The target is a Cro/Cl family transcriptional regulator from Halieaceae, or possibly one domain of it.

Target sequence: MSVDEVIRYFGNNASAAARALNTTPHNIYRWRREGQVPRGRQYELHLKTRGELQADGFDPDADYLAIGRTLAQ

Starting antibody Fv, with heavy (H:) and light (L:) chains each numbered sequentially: VH: EVQLVESGGGLVQPGGSLRLSCAASGFTFDSYSMHWVRQAPGKGLEWVASISFSSGSTSYADSVKGRFTISADTSKNTAYLQMNSLRAEDTAVYYCARREVNVIGGIVSLTLGYWGQGTLVTVSS VL: DIQMTQSPSSLSASVGDRVTITCRASQSNIFSDLAWYQQKPGKAPKLLIYSATTLQSGVPSRFSGSRSGTDFTLTISSLQPEDFATYYCQQNSGYSRWTFGQGTKVELK

Predicted complex (target, then binder):
């Protein structure tokens, strides 16, 4: 997923995206400048959006988060 | 006002194909996803497929995977369900629904907040 | 996939009755990721409640939702003639599939 996809997913609203991750809009814009959603945040979003946003290089056979399992925090 | 209108249902023989359309109005597609949900006569609701407009990602129920394809044409505000190799058990009213995202206290809630009227697909010899 | 079991499958009630419908999840990890829908004959479902307890905009306040562990409850505090319908719970906390309960038909006696 790209940072722009994340912002779009949450209604073109970086504050909503930040709330979903318990972070700040400042961090969302920093990721946009850096060109990447951090890898751990990609998996967190993959989980929270039930796969509507997908982590880059997601492999359901290799990634233990894919099939009904959650590390919910 | 958000509106969803399904079309393309009808009578088809087993092994046949049909393409359903969901024409949408009253919103821009880029931050939503569209779902297809079906209901066999006298039965409950069954989720079929989804497409995210923000990422283009798709998902399918096991009962339709490999036979059905969900797609969208955002220039026409329309989602599609291509149904191939149809079976008698695919007989149902097919609804399209827009997925809503609500974020409350770090919790992301996904629901089907807007639904079309449905279109009937009958698979019979 | 997470199975949702509704009870009862049907009930008959009078106008003014308090009606309670229960939905039980097959797994404990769905938390509050549950919605309730109302469907009248020949109509599309209508969202009533999301996040187990949050009332959708425009839904009358006589509808409410609650959660206790894996048991979710829809309550109609005073049944009205327009409330006879079939009610479905729905979960989407699993990674792959949206699942509905089998439905509860509320018939006006």
């Amino acid at each position: 997923m790209s940072v722009d996809e994340v912002i779009r997913y949450f209604g073109n609203n970086a504050s909503a995206a930040a709330r979903a991750l318990n972070t700040t809009p400042h961090n969302i814009y920093r990721w946009r400048r850096e060109g990447q959603v951090p890898r751990g945040r990609q998996y967190e979003l993959h989980l929270k959006t039930r796969g509507e946003l997908q982590a880059d290089g997601f492999d359901p056979d290799a990634d233990y988060l894919a099939i009904g399992r959650t590390l919910a925090q | 006002e958000v509106q969803l209108v399904e079309s393309g249902g009808g009578l088809v023989q087993p092994g046949g194909s049909l393409r359903l359309s969901c024409a949408a109005s009253g919103f821009t597609f880029d931050s939503y996803s569209m779902h297809w949900v079906r209901q066999a006569p006298g039965k409950g609701l069954e989720w079929v497929a989804s497409i995210s407009f923000s990422s283009g990602s798709t998902s399918y129920a096991d009962s339709v995977k490999g036979r059905f394809t969900i797609s969208a044409d955002t220039s026409k505000n329309t989602a599609y369900l291509q149904m191939n190799s149809l079976r008698a058990e695919d007989t149902a009213v097919y609804y399209c629904a827009r997925r809503e995202v609500n974020v409350i206290g770090g919790i992301v809630s996904l629901t089907l907040g807007y639904w079309g009227q449905g279109t009937l697909v009958t698979v019979s010899s | 996939d997470i199975q949702m079991t509704q009870s009862p499958s049907s009930l008959s009630a009078s106008v003014g009755d308090r009606v309670t419908i229960t939905c039980r999840a097959s797994q404990s990890n769905i938390f509050s990721d549950l919605a309730w829908y109302q469907q009248k004959p020949g109509k599309a479902p209508k969202l009533l409640i999301y996040s187990a307890t949050t009332l959708q905009s425009g839904v009358p306040s006589r509808f409410s939702g609650s959660r206790s562990g894996t048991d979710f409850t829809l309550t109609i505090s005073s049944l009205q003639p327009e409330d006879f319908a079939t009610y479905y719970c729905q979960q989407n906390s699993g990674y792959s599939r949206w699942t509905f309960g089998q439905g509860t038909k509320v018939e006006l006696k």

All structures and effects described here are computed, drawn from predicted models of the interface and not from measurement.

The first step is L:Y95L, and predicted affinity falls. The tyrosine, in CDR-L3, only grazes target R50, yet with leucine the complex has no reliable pose. So faint a contact does not explain the loss.

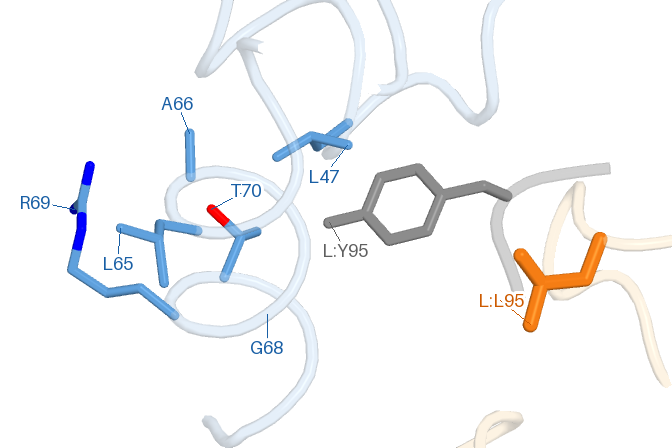
L:Y95L near target L47 and R69, with the old side chain in gray, the new one in orange and target residues in blue. Here and below, any dashes link polar atoms that lie close in one sampled model; only those that persist from model to model count as bonds in the text.

With H:D30N in CDR-H1, predicted affinity also falls. The aspartate rests against target R8, and the asparagine variant cannot be placed with confidence. The two side chains are similar in shape, so a negative charge beside the arginine may matter, although no salt bridge is modelled.

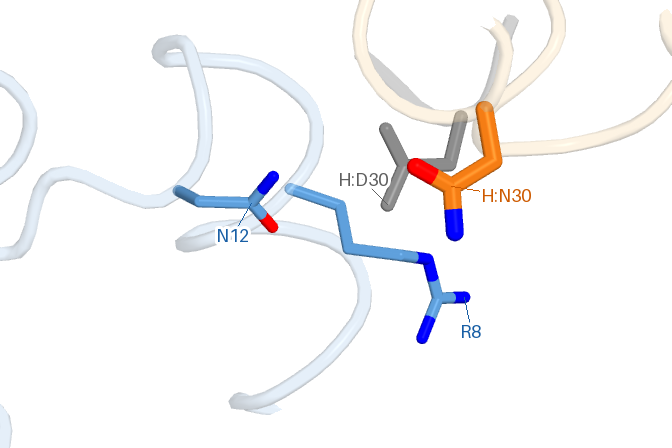
H:D30N with target R8 and N12.

H:R99Y lowers predicted affinity. This CDR-H3 arginine lies against target Y9 and E52 and forms a salt bridge with the latter. Tyrosine offers bulk but no positive charge, a plausible reason why the binding mode becomes uncertain.

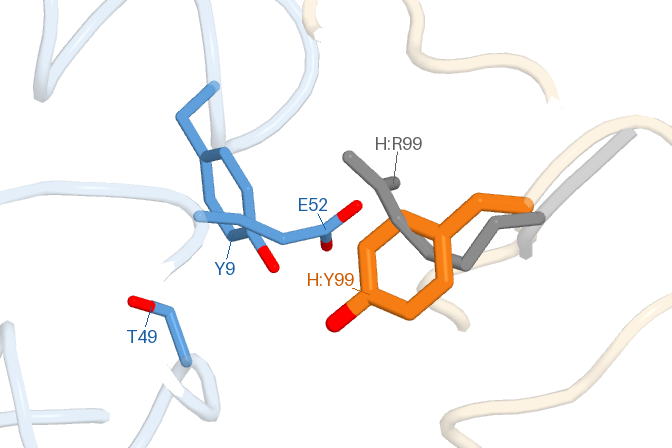
H:R99Y laid onto the earlier pose, with target Y9, T49 and E52.

Predicted affinity falls for H:S33Q + H:G106R. In the starting design, H:S33 of CDR-H1 hydrogen-bonds to target E52, and the backbone of H:G106 in CDR-H3 bonds to target K48. The variant has no dependable pose. Glutamine may be too long, or arginine unwelcome near a lysine, but the pair cannot be separated.

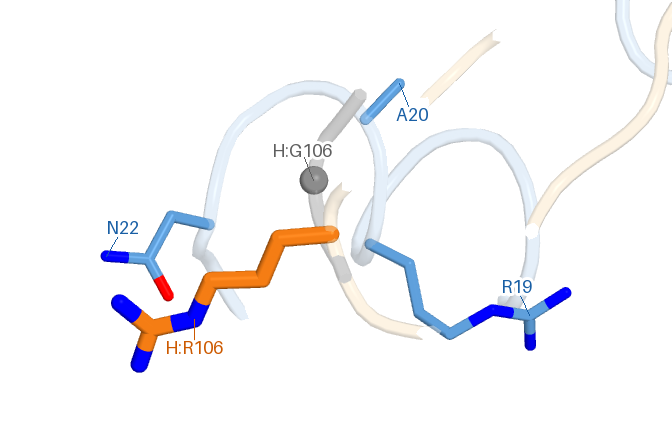
H:G106R laid onto the earlier pose, with target R19, A20 and N22.

The next step, H:D30R + L:N92F, brings a fall in predicted affinity. It replaces the aspartate beside target R8 and a CDR-L3 asparagine whose backbone bonds to target R50, and the model does not settle on a pose. A second loss on removing the acid fits a charge preference at H:30, though the phenylalanine could equally be responsible.

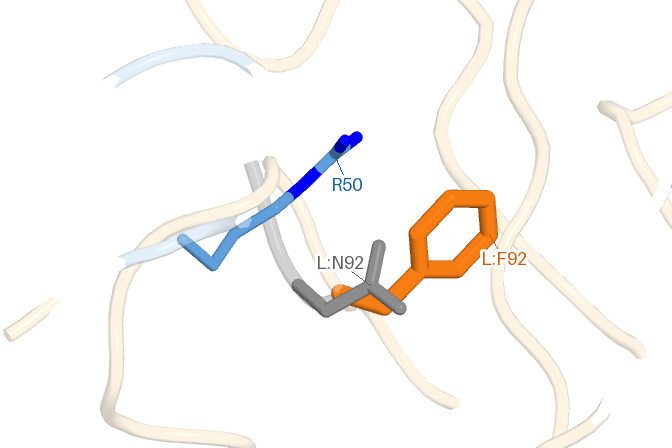
L:N92F laid onto the earlier pose, with target R50.

Under H:S54G, predicted affinity falls. The CDR-H2 serine just brushes target E5, R8, Y9 and L53, and with glycine the placement is unreliable. Removing the side chain may loosen the loop or leave this patch less well covered.

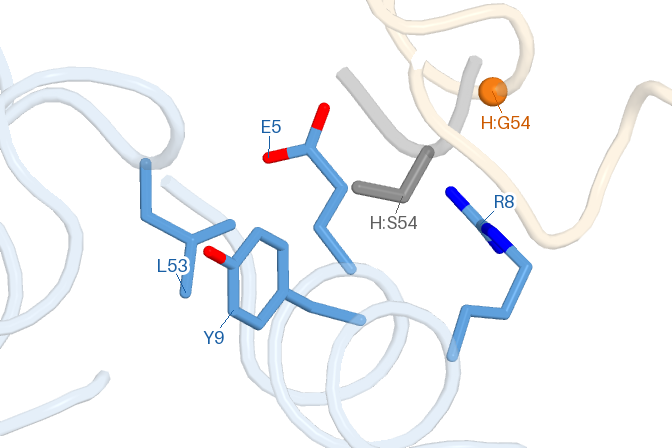
H:S54G with target E5, R8, Y9 and L53.

L:I30R raises predicted affinity sharply. Neither isoleucine nor arginine holds a steady contact with the target from this CDR-L1 position. Elsewhere, L:N92 gains a hydrogen bond to target R50. The effect may be indirect, through the seating of the light-chain loops, but the contacts do not account for its size. This variant becomes the working design.

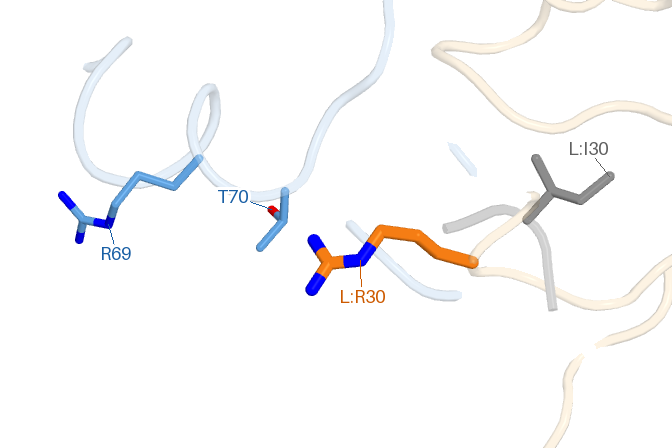
L:I30R with target R69 and T70.

On that background, H:S54F + H:G106I raises predicted affinity. The serine has no stable contact in the working design, whereas phenylalanine packs against target R8, Y9 and L53. Isoleucine keeps the backbone bond to target K48 and adds contact with target N22. New backbone bonds link H:D30 to target R8 and H:S55 to target E52, while L:Y95 leaves target G51.

An aromatic ring should suit a patch made of tyrosine, leucine and the aliphatic stem of an arginine. Both substitutions add nonpolar contact, so neither can be given sole credit, and both are carried forward.

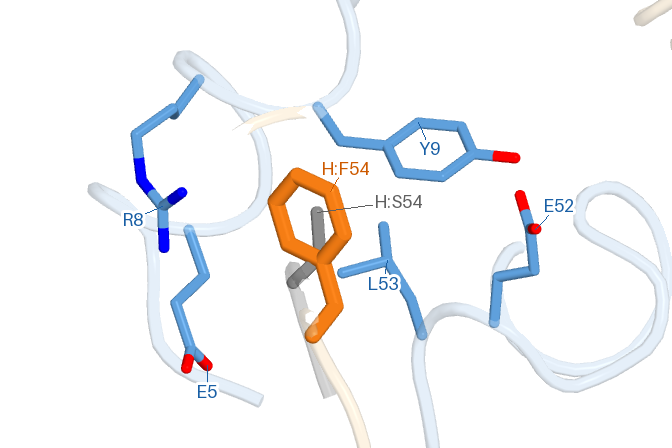
H:S54F with target R8, Y9, E52 and L53.

H:S33N + L:Y95F leaves predicted affinity about level. Asparagine preserves the serine's hydrogen bond to target E52. Phenylalanine packs against target L47, R50 and Y64, in a region the tyrosine only skims. Against this, H:S55 loses its backbone bond to target E52 and H:R99 its contact with target Y9, so gains and losses may cancel. Given the earlier leucine result, the ring at L:95 may matter more than its hydroxyl. The pair is not kept.

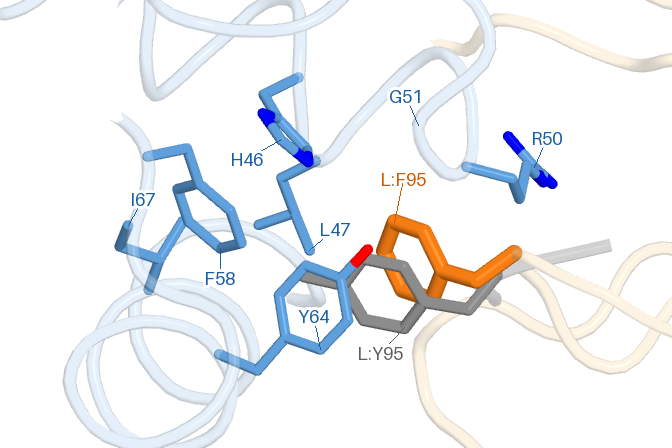
L:Y95F with target L47, R50 and Y64.

Predicted affinity holds steady with H:S55G. The CDR-H2 serine lies against target E52 and Q54 and shares a backbone-to-backbone bond with E52, while glycine makes no lasting contact. These interactions appear dispensable, but removing them gains nothing, and the serine stays.

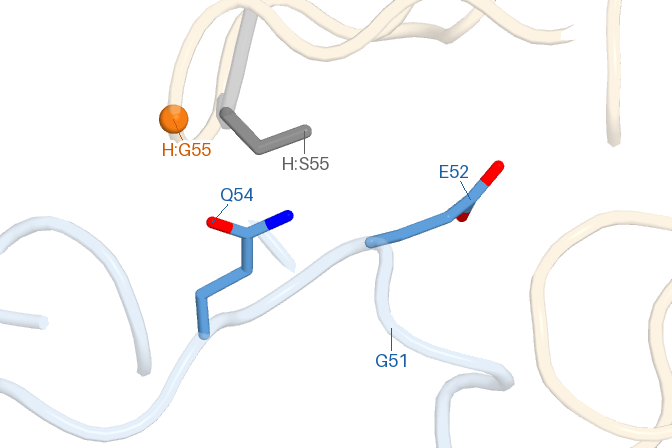
H:S55G with target G51, E52 and Q54.

For H:S33A + H:S55R, predicted affinity falls. Alanine gives up the hydrogen bond to target E52. Arginine retains the contacts of H:S55 and adds a hydrogen bond to target Q54. CDR-H1 picks up target G11 and N12, and H:F54 reaches target E52. However, H:R99 leaves target Y9, and target R50 loses both its salt bridge with L:D33 and its bond to the backbone of H:V108. The new peripheral contacts probably cannot repay the weaker hold on R50, whichever substitution causes it.

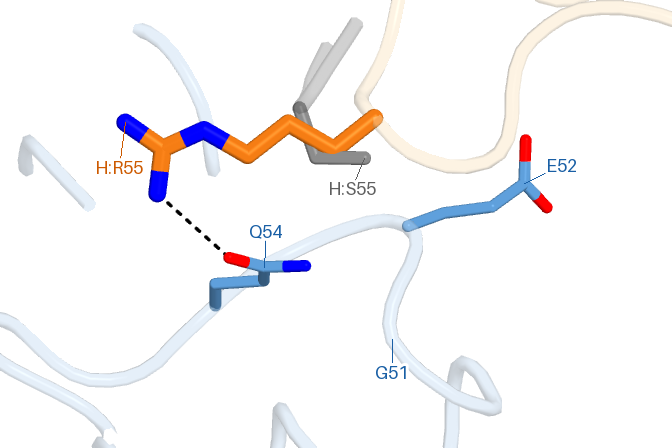
H:S55R with target G51, E52 and Q54.

H:R99I produces a steep fall in predicted affinity. Isoleucine cannot reproduce the arginine's salt bridge to target E52 and has less reach toward target Y9, and no trustworthy pose emerges. Aromatic and aliphatic replacements have now each fared worse, which suggests that the charge is what this position supplies.

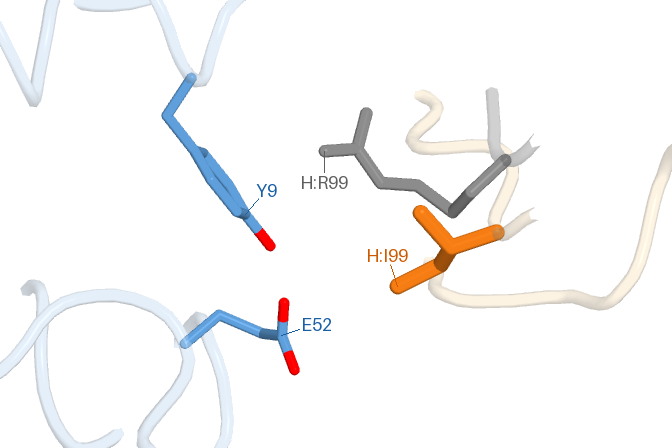
H:R99I with target Y9 and E52.

With H:L110T + L:G94M, predicted affinity rises. In CDR-H3, the leucine's packing against target R50 gives way to a hydrogen bond from threonine. In CDR-L3, a glycine that scarcely reaches R50 becomes a methionine lying against target H46, R50 and Y64. H:S31 gains contact with target G11, and H:F54 gains contact with target E52 and a backbone bond to target R8. The bonds from H:D30 to R8, and from H:S33 and H:S55 to E52, disappear.

The pair plausibly serves both parts of the target arginine, with a hydroxyl for its polar groups and a flexible nonpolar side chain for its stem and neighbours. Their separate shares are unknown, and both join the working design.

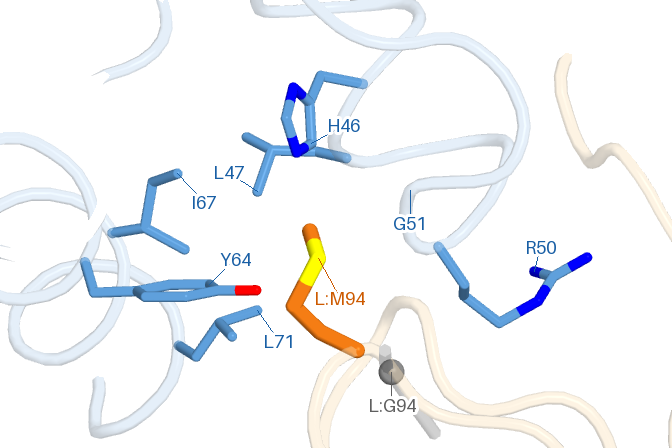
L:G94M with target H46, R50 and Y64.

Predicted affinity falls heavily with H:S33E + L:R97G. The serine by now has no steady contact, and glutamate puts a negative charge close to target E52. Glycine removes a CDR-L3 arginine that only lightly meets target G51. New contacts appear with target Y9, N12 and A16, but H:F54 loses its bond to target R8 and its contact with E52, and H:V108 leaves Y9. Charge repulsion is a likely contributor, though L:R97 may also support its loop.

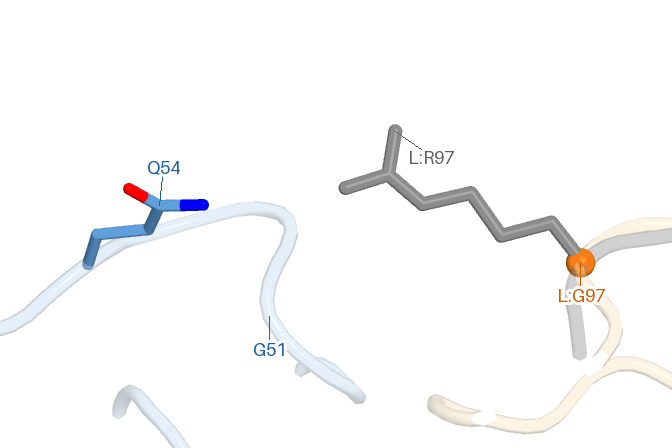
L:R97G with target G51 and Q54.

H:G105A + L:S93W lowers predicted affinity. Like the glycine before it, the CDR-H3 alanine hardly meets target R19 and A20, and the CDR-L3 tryptophan engages target R50 no more than serine does. L:Y95 gains a backbone bond to R50 and contact with target G51 but leaves target L71, while L:M94 leaves target H46. The added bulk seems to shift CDR-L3 without adding useful packing of its own.

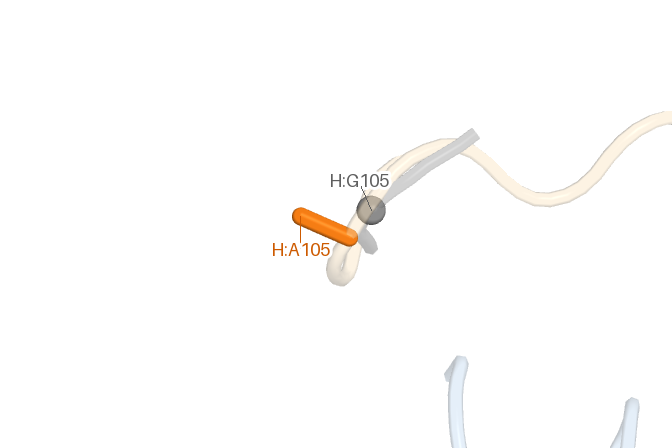
H:G105A, with no target residue close enough to be drawn.

L:F31Y + L:S93W leaves predicted affinity essentially unchanged. The CDR-L1 tyrosine matches phenylalanine, packing against target L47, K48 and L71 with a backbone bond to R50, and the tryptophan again stays marginal. Gains by H:D30, H:R99 and L:S96 come with losses by H:F54 and H:V108. Since tryptophan is tolerated here, suspicion for the previous fall shifts toward H:G105A, without being proved. Neither substitution is adopted.

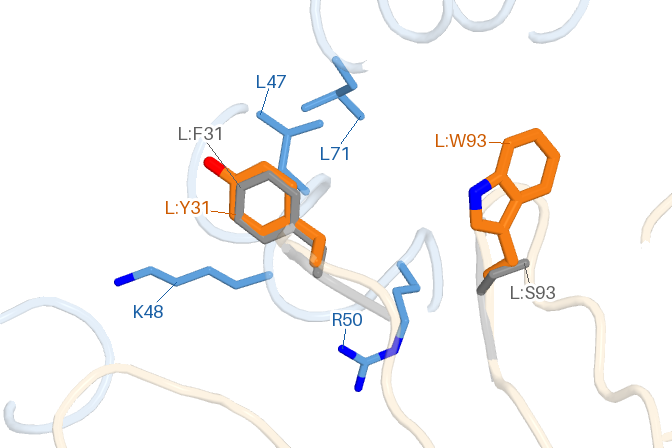
L:F31Y + L:S93W with target L47, K48, R50 and L71.

The best design overall is therefore L:I30R + H:S54F + H:G106I + H:L110T + L:G94M. Its predicted affinity is far above that of the start, and its interface is modelled with confidence. In this complex L:R30 does reach the target, hydrogen-bonding to the backbone of T70.

Final sequence: VH: EVQLVESGGGLVQPGGSLRLSCAASGFTFDSYSMHWVRQAPGKGLEWVASISFFSGSTSYADSVKGRFTISADTSKNTAYLQMNSLRAEDTAVYYCARREVNVIGIIVSTTLGYWGQGTLVTVSS VL: DIQMTQSPSSLSASVGDRVTITCRASQSNRFSDLAWYQQKPGKAPKLLIYSATTLQSGVPSRFSGSRSGTDFTLTISSLQPEDFATYYCQQNSMYSRWTFGQGTKVELK

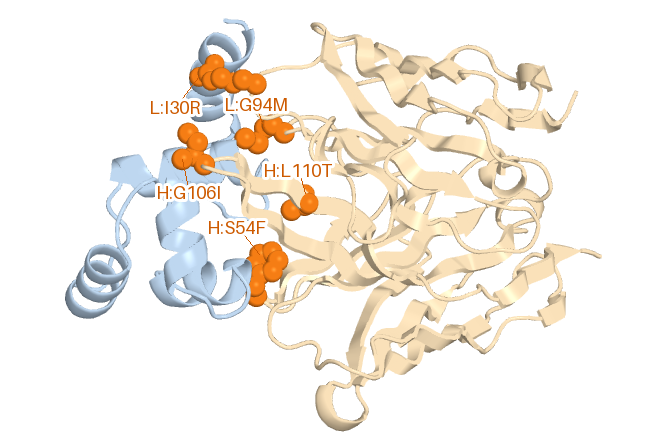
The whole final complex, with the target in pale blue, the binder in pale orange and side chains that differ from the start as orange spheres.

The predictions favor a binder that meets two charged loop residues of the target with opposite charges. Target E52 calls for arginine at H:99. Target R50 is held by the acid of L:D33, the hydroxyl of H:T110 and the backbones of H:V108 and L:F31. Arginine at L:30 gives the clearest gain from a single substitution, although its mechanism is uncertain.

Around these anchors, the models favor nonpolar side chains against the target's helices. An aromatic ring at H:54 covers target R8, Y9 and nearby L53, and valines at H:101, H:103 and H:108 surround target F10, with isoleucine fitting at H:106. On the light chain, an aromatic residue at L:31 covers target L47, K48 and L71, methionine at L:94 meets target H46 and Y64, and a ring appears preferable at L:95.

The predictions argue against an uncharged residue at H:99, glycine at H:54 and, in the starting context, loss of the acid at H:30. More tentatively, because the evidence comes from paired substitutions, they disfavor an acid at H:33 beside target E52, extra bulk at H:105, and new peripheral contacts made at the expense of those with target R50.